Editing a minibinder against nicotine blue oxidoreductase

The target was nicotine blue oxidoreductase from Eubacteriales, possibly a single domain of it: MRLGCVLMASGFGKRFGGNKLLAVVEGKTLLRRTMEAIPPSLFDRAAVVSQYEEVLSRASGKGYLSIFNPGAAEGISASLRLGLEAMGDMDGILFAVCDQPWLTKKSVVRLIRVFRDHPDRITALSYEKKRGNPVIFPAGLFPELNLLRGEDGGRTVISWNPNLLMTVEASSARELMDVDYSQ

We began with this minibinder of 67 residues: MIENYLSEYISREAKEMTLAALGKNIFFYTKEIKSGKLSGDKREKKIKELKELIEDYIALYKDLYLN

Predicted starting complex, target first:
């Protein structure tokens, strides 16, 4: 089984005036915290998708393939298509957002293990029935993801396939918390 | 892009999977448009995207079954 990882780092940082992924939370950038929770060594291939050169450069220094996203203004779907292009030969892809500073490697490893046991299912991190990120999609769903447009993303495909969803319980709600800094 | 799925690198099985996915996307886009939850420019953009999906479906169908 071959597993890919795509860090979705194309967000515009809502109210941050740009690239919130370089914002520091308790001594580390959001990007660095994400990469520590999701090390490339857990995957057969790992990539970062971003329009920001600094994000691509820092992730490359940690072993991620860098994928420039010229279509970031379209929405989340553009990032997914680029990730799928790089990972189309994988049996599954873990998609992660980079604004969850408290995500743990332990939860990521658990997601991977559950997916390996159920490789035709969608495996998502959740807490007390609130589903979140990361999410692992099986190869059978890559065509559906690739056909999304605009602001449609992974949650769209999850909603179309509720019978395929499996959840992994996070240690706490904190792991699923995202950061939305104002400038 | 549907054109990547029409290329010589794509097996018949993969094309059939893509056709099924196109059908599913068409179904859900249609449902979203009919729900009344979209308005204005968002609704018109979704309709344009739906039309493109239908065109892609027809093209792939022809490639699989009519060529």
């Amino acid at each position: 089984m071959r597993l890919g990882c795509v860090l979705m780092a194309s967000g515009f940082g809502k109210r941050f005036g740009g690239n919130k992924l370089l914002a520091v939370v308790e001594g580390k950038t959001l990007l660095r915290r994400t990469m520590e929770a999701i090390p490339p060594s857990l995957f057969d291939r790992a990539a970062v998708v971003s329009q920001y050169e600094e994000v691509l450069s820092r992730a490359s220094g940690k072993g991620y393939l860098s994928i420039f996203n010229p279509g970031a203004a379209e929405g989340i779907s553009a990032s997914l298509r680029l990730g799928l292009e790089a990972m189309g030969d994988m049996d599954g892809i873990l998609f992660a957002v980079c604004d969850q500073p408290w995500l743990t490697k332990k939860s990521v490893v658990r997601l991977i293990r559950v997916f390996r046991d159920h490789p035709d299912r969608i495996t998502a991190l959740s807490y007390e029935k609130k589903r979140g990120n990361p999410v692992i999609f099986p190869a059978g769903l890559f065509p559906e993801l690739n056909l999304l447009r605009g602001e449609d993303g992974g949650r769209t495909v999850i909603s179309w396939n509720p019978n395929l969803l499996m959840t992994v319980e996070a240690s706490s709600a904190r792991e699923l918390m995202d950061v939305d800094y104002s400038q | 892009m549907i054109e990547n799925y029409l290329s010589e690198y794509i097996s018949r099985e993969a094309k059939e999977m893509t056709l099924a996915a196109l059908g599913k996307n068409i179904f859900f886009y249609t449902k979203e448009i009919k729900s009344g939850k979209l308005s204005g420019d968002k609704r018109e953009k979704k309709i344009k995207e739906l039309k493109e999906l239908i065109e892609d479906y027809i093209a792939l169908y022809k490639d699989l079954y009519l060529n």

The target site combined helical residues, including Pro143, Glu144, Leu147 and Trp160, with the loop residues Leu148, Arg149, Asp152 and Asn161. It therefore offered nonpolar surface alongside charges of both signs. Every structure and outcome here was computed, and none came from an experiment.

A script made each design by editing the best one so far, which we will call the parent. The first parent was the starting sequence, which the model could not place reliably on the target.

Design 1. Phe28→Leu and Tyr29→Met replaced neighbouring aromatic residues in the binder's second helix, neither of which had any assignable contacts. The pair was predicted to impair binding and was dropped. This binder had no dependable placement either, so contacts could not explain the difference.

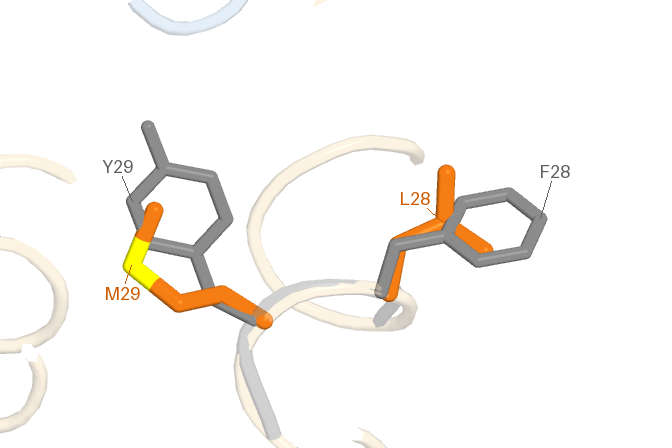
Phe28→Leu and Tyr29→Met, with the old binder laid onto the new pose, old side chains gray and new ones orange; target residues, blue in close-ups, are too distant to appear here. In every panel, a dashed line is a polar contact in that particular model; the text counts only contacts that most of the models share.

Design 2. Asn25→Leu and Lys34→Glu also fell in the second helix, again with no earlier contacts to go on. By the model, this design was more likely to bind, and it became the parent. Leu25 now lay against the target's Glu144, Leu147 and Trp160, while Glu34 made no lasting contact. Trading a polar amide for a hydrocarbon probably gave the binder a hydrophobic anchor, although the edits were not tested separately.

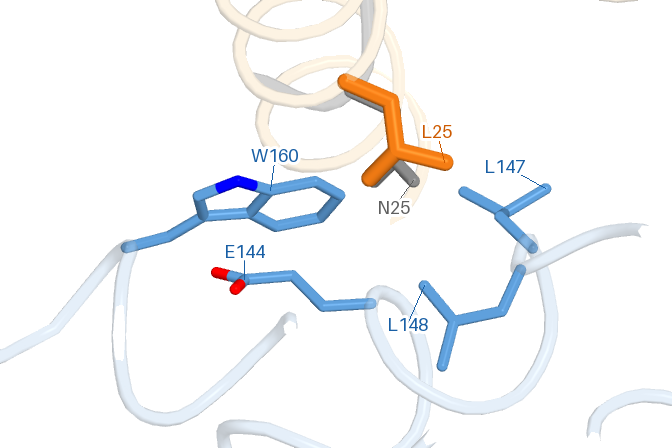
Asn25→Leu beside the target's Glu144, Leu147, Leu148 and Trp160.

Design 3. Leu22→Ile came with Lys24→Met, both in the second helix. Leu22 had rested on the target's Leu147, while Lys24 had lain along target Glu144, forming a salt bridge with it and a hydrogen bond with Asn161. The result was a large predicted loss, and the parent stayed. The binder's position became uncertain. Methionine lacks lysine's charged amine, and isoleucine branches closer to the backbone than leucine, so either edit could have been responsible.

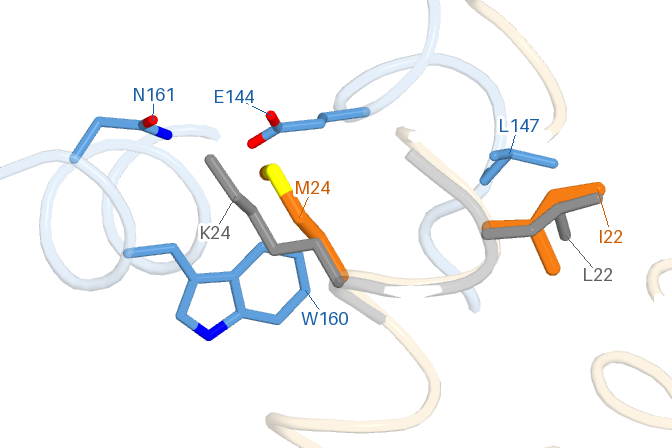
Leu22→Ile and Lys24→Met laid onto the parent's pose, with target Glu144, Leu147, Trp160 and Asn161.

Design 4. Tyr29→Asp changed a second-helix residue that had hydrogen-bonded to the target's Asp152 and leaned on Trp160. It was predicted to be very damaging and was discarded. No trustworthy complex emerged. Aspartate removed the ring and would have brought a negative charge toward Asp152, plausibly turning attraction into repulsion.

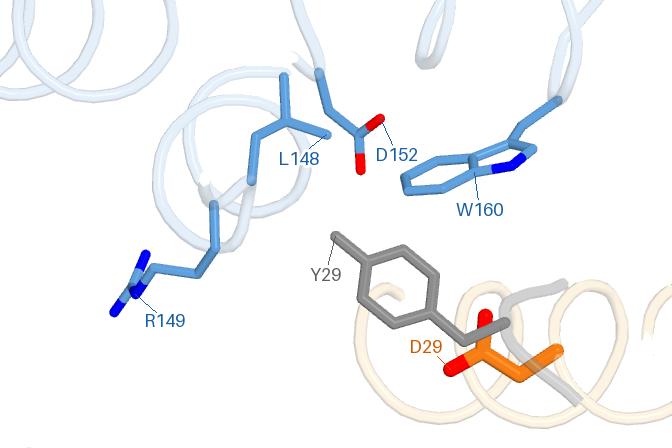
Tyr29→Asp with the target's Leu148, Arg149, Asp152 and Trp160.

Design 5. Lys24→Arg kept the positive charge of the residue that had engaged the target's Glu144 and Asn161. This edit was predicted to improve binding and was carried forward. Arg24 preserved those contacts and added a hydrogen bond to the backbone of target Trp160, probably because its broad guanidinium group can reach several acceptors at once. Elsewhere, binder Met17 lost contact with target Gly140, and binder Glu49 came close to another acid, target Asp152.

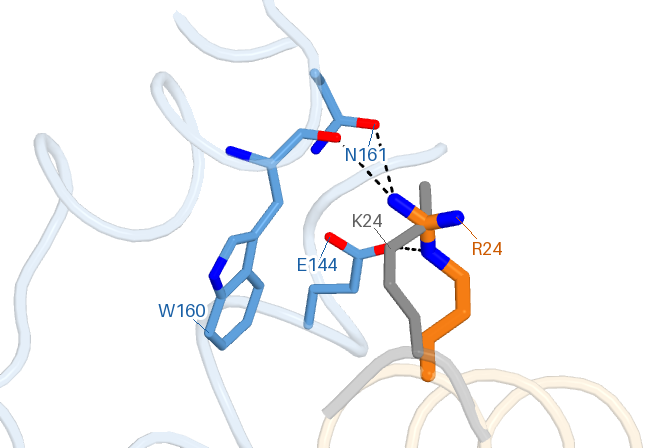
Lys24→Arg with the target's Glu144, Trp160 and Asn161.

Design 6. Tyr5→Ser and Leu25→Ser arrived together. Tyr5, in the first helix, had made no consistent contact, whereas Leu25 had met the target's Glu144, Leu147 and Trp160. The model rated this design far less likely to bind, leaving the parent in place. Ser5 found no steady partner, and Ser25 reached only Trp160. A small polar residue at position 25 probably left the patch poorly covered, though a contribution from position 5 could not be excluded.

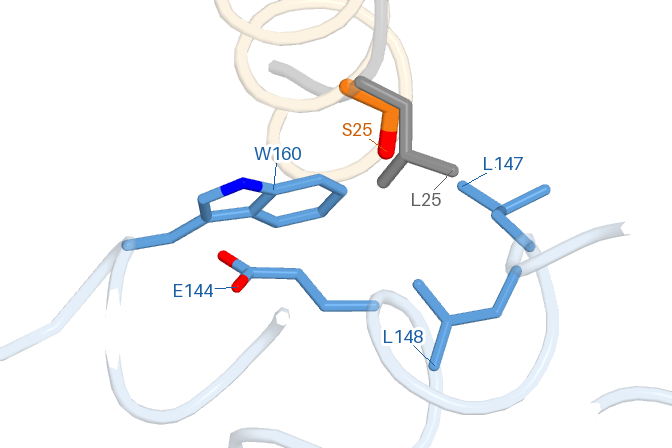
Leu25→Ser near the target's Glu144, Leu147, Leu148 and Trp160.

Design 7. Lys45→Thr took us to the third helix, where the lysine had only grazed the target's Gly150. The edit was predicted to be tolerated, with essentially no change, and was not adopted. Thr45 had no persistent contact, suggesting that the lysine's light touch had contributed little.

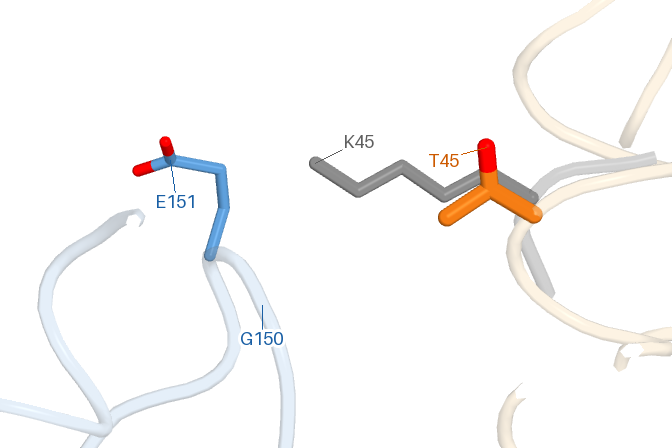
Lys45→Thr with the target's Gly150 and Glu151.

Design 8. Leu25→Lys and Phe28→Ile altered residues that had both pressed against the target's Trp160, with Leu25 also covering Glu144 and Leu147. Together they were predicted to impair binding severely, and neither was kept. The model no longer settled on an arrangement. Lysine might have paired with Glu144, but burying its charge beside nonpolar residues would be costly, and isoleucine offered Trp160 no ring. We could not separate these possibilities.

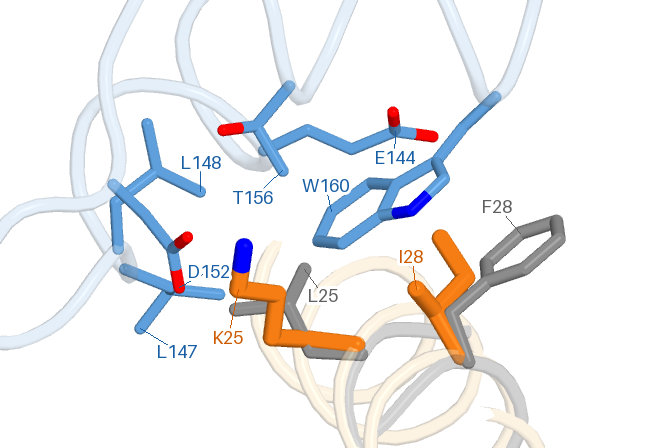
Leu25→Lys and Phe28→Ile laid onto the parent's pose, with target residues including Glu144, Leu147 and Trp160.

Design 9. Leu22→Met exchanged one hydrophobic side chain for another where the binder had touched the target's Leu147. A large predicted loss followed, so leucine remained. The new contacts could not be assigned with confidence. Perhaps the position needed leucine's particular shape, which would also fit the earlier design containing isoleucine.

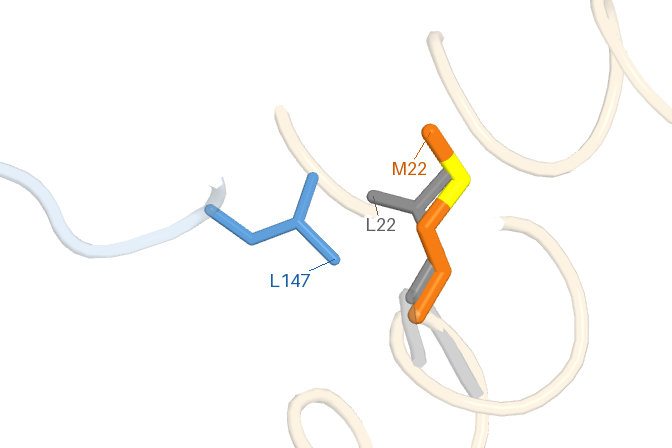
Leu22→Met beside the target's Leu147.

Design 10. Glu3→Met removed a charge from the first helix, at a residue with no regular target contact. The design was much less likely to bind, by the model, and was set aside. Met3 made no regular contact either, leaving this result unexplained.

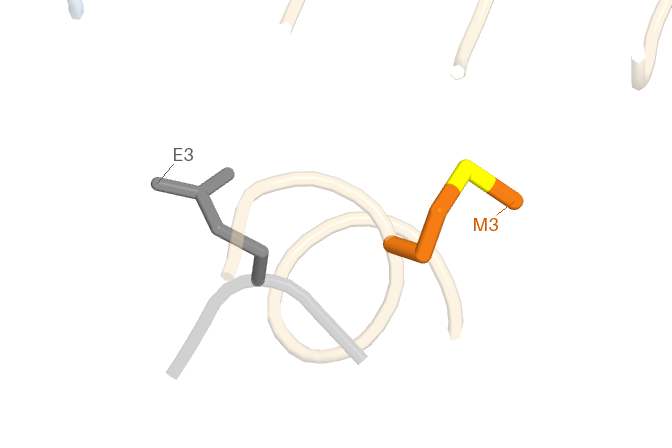
Glu3→Met, with the old binder laid onto the new pose and no target residue near enough to draw.

Design 11. Lys45→Glu and Lys46→Gln changed adjacent residues in the third helix. Lys45 had brushed the target's Gly150, and Lys46 had formed a salt bridge with target Asp152. The combination was predicted to be highly damaging, and the parent stood. The binder could not be positioned reliably. Removing the salt bridge and adding an acid near an acidic loop might both have mattered; the tolerance of threonine at position 45 did not establish that glutamate was harmless.

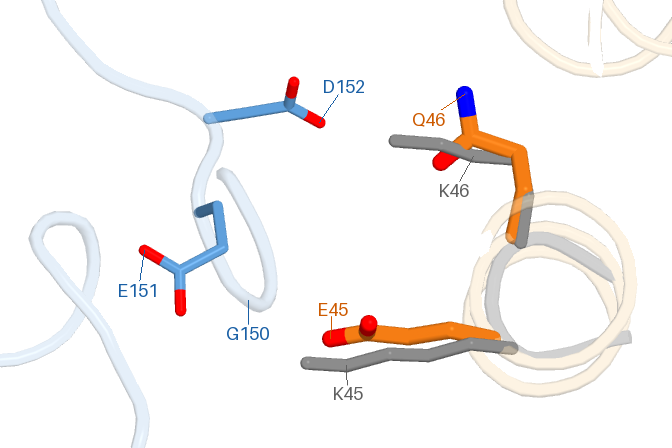
Lys45→Glu and Lys46→Gln laid onto the parent's pose, with target Gly150, Glu151 and Asp152.

Design 12. Phe28→Tyr added a hydroxyl to the ring that had rested against the target's Trp160. This was predicted to impair binding greatly, and phenylalanine was retained. With the complex now uncertain, we could only infer a cause: the hydroxyl may have crowded its surroundings or lacked a hydrogen-bond partner.

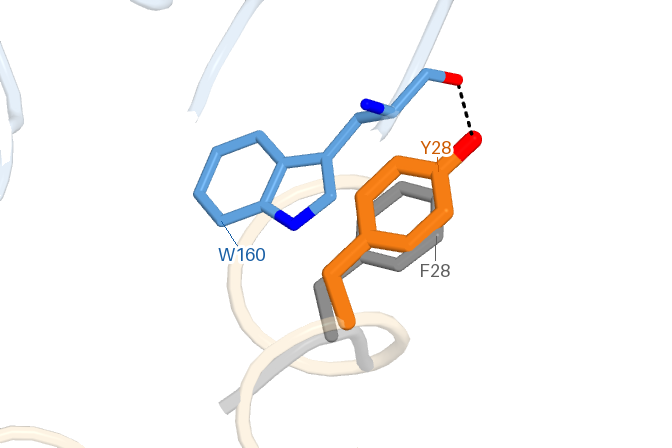
Phe28→Tyr beside the target's Trp160.

Design 13. Phe28→Tyr appeared again, joined by Asp56→Glu in the third helix. In the parent, Phe28 had contacted target Trp160, and Asp56 had made a salt bridge with target Arg149. The predicted loss was again large, and both edits were dropped. No dependable interface remained. The tyrosine had produced such a loss alone, so we learned little about lengthening the acid.

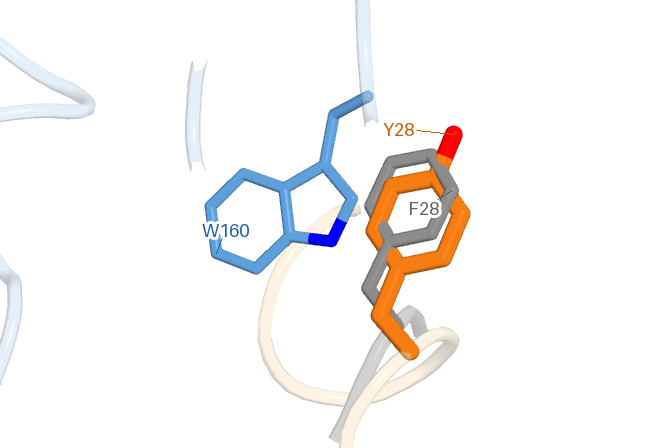
The Phe28→Tyr edit of this pair, with the target's Trp160.

Design 14. Leu53→Glu replaced a third-helix residue that had made only glancing contact with the target's Leu147 and Arg149. By the model, binding became far less likely, and the parent was unchanged. The binder's placement was again doubtful. The old contacts were too faint to explain this, although a charge might have been unwelcome beside Leu147 or disturbed the packing of the binder's own helices.

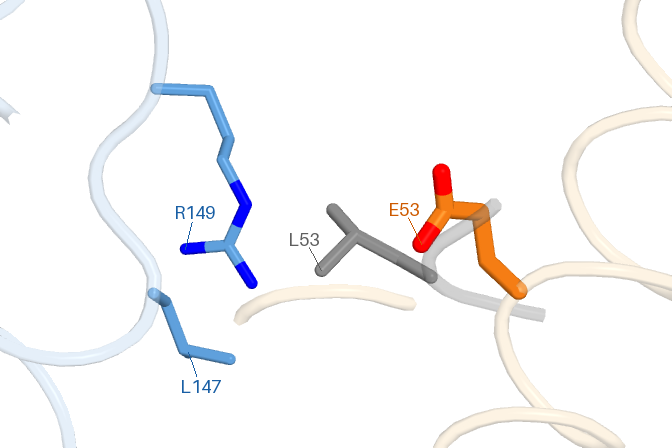
Leu53→Glu with the target's Leu147 and Arg149.

Design 15. Glu49→Tyr changed a third-helix residue that had lain against the target's Arg149, near the negative charge of Asp152. It was predicted to be strongly advantageous, and the design became the parent. Tyr49 stayed against Arg149 and hydrogen-bonded to the backbone of target Leu147. Relief of charge repulsion, the new bond and a ring beside arginine could all have helped. Meanwhile, target Arg149 lost its salt bridge with binder Asp56 and a hydrogen bond between its backbone and binder Tyr29, apparently an affordable cost.

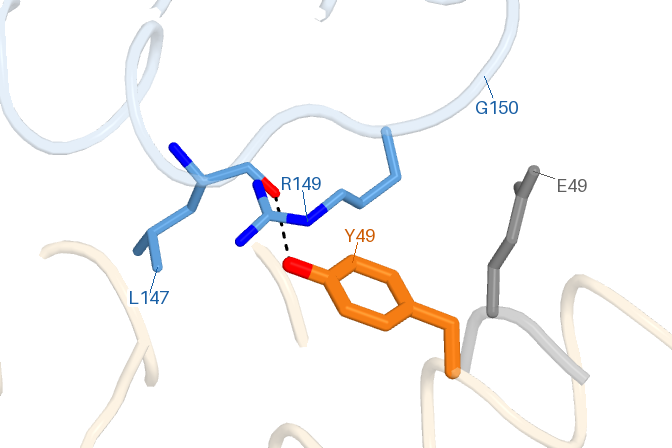
Glu49→Tyr with the target's Leu147, Arg149 and Gly150.

Design 15 was the best overall, carrying Lys24→Arg, Asn25→Leu, Lys34→Glu and Glu49→Tyr. It had a confidently modelled interface and showed a large predicted gain over the start. Its sequence was: MIENYLSEYISREAKEMTLAALGRLIFFYTKEIESGKLSGDKREKKIKYLKELIEDYIALYKDLYLN

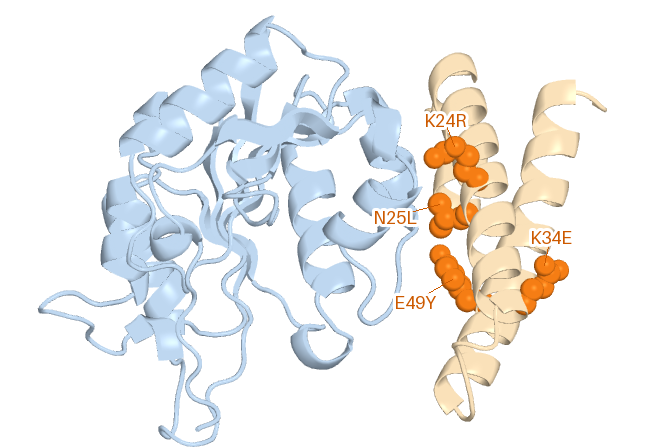
The whole final complex, with the target pale blue, the binder pale orange and the side chains that differ from the start as orange spheres.

So what did this target want? The predictions favored a hydrophobic face on the binder's second helix, centred on Leu25 against the target's Glu144, Leu147 and Trp160. Around it, binder Leu22 met target Leu147, as did Tyr5 from the first helix in the final complex. The binder's Phe28 and Tyr29 set their rings against Trp160, and its Met17 and Ala21 covered target Pro143.

Around that face, the predictions favored well-matched polar groups on the binder: arginine at 24 for the target's Glu144, Asn161 and Trp160 backbone; lysine at 46 and the Tyr29 hydroxyl for Asp152; and a neutral tyrosine at 49 for Arg149 and the Leu147 backbone. They argued against acids at binder positions 29, 49 and 53 and, on the weaker evidence of paired edits, against polar residues at 25 or removing the positive charge at 24 or 46. Even the conservative edits Leu22→Met and Phe28→Tyr brought large predicted losses, so those positions seemed to need a particular side chain as well as the general chemical class.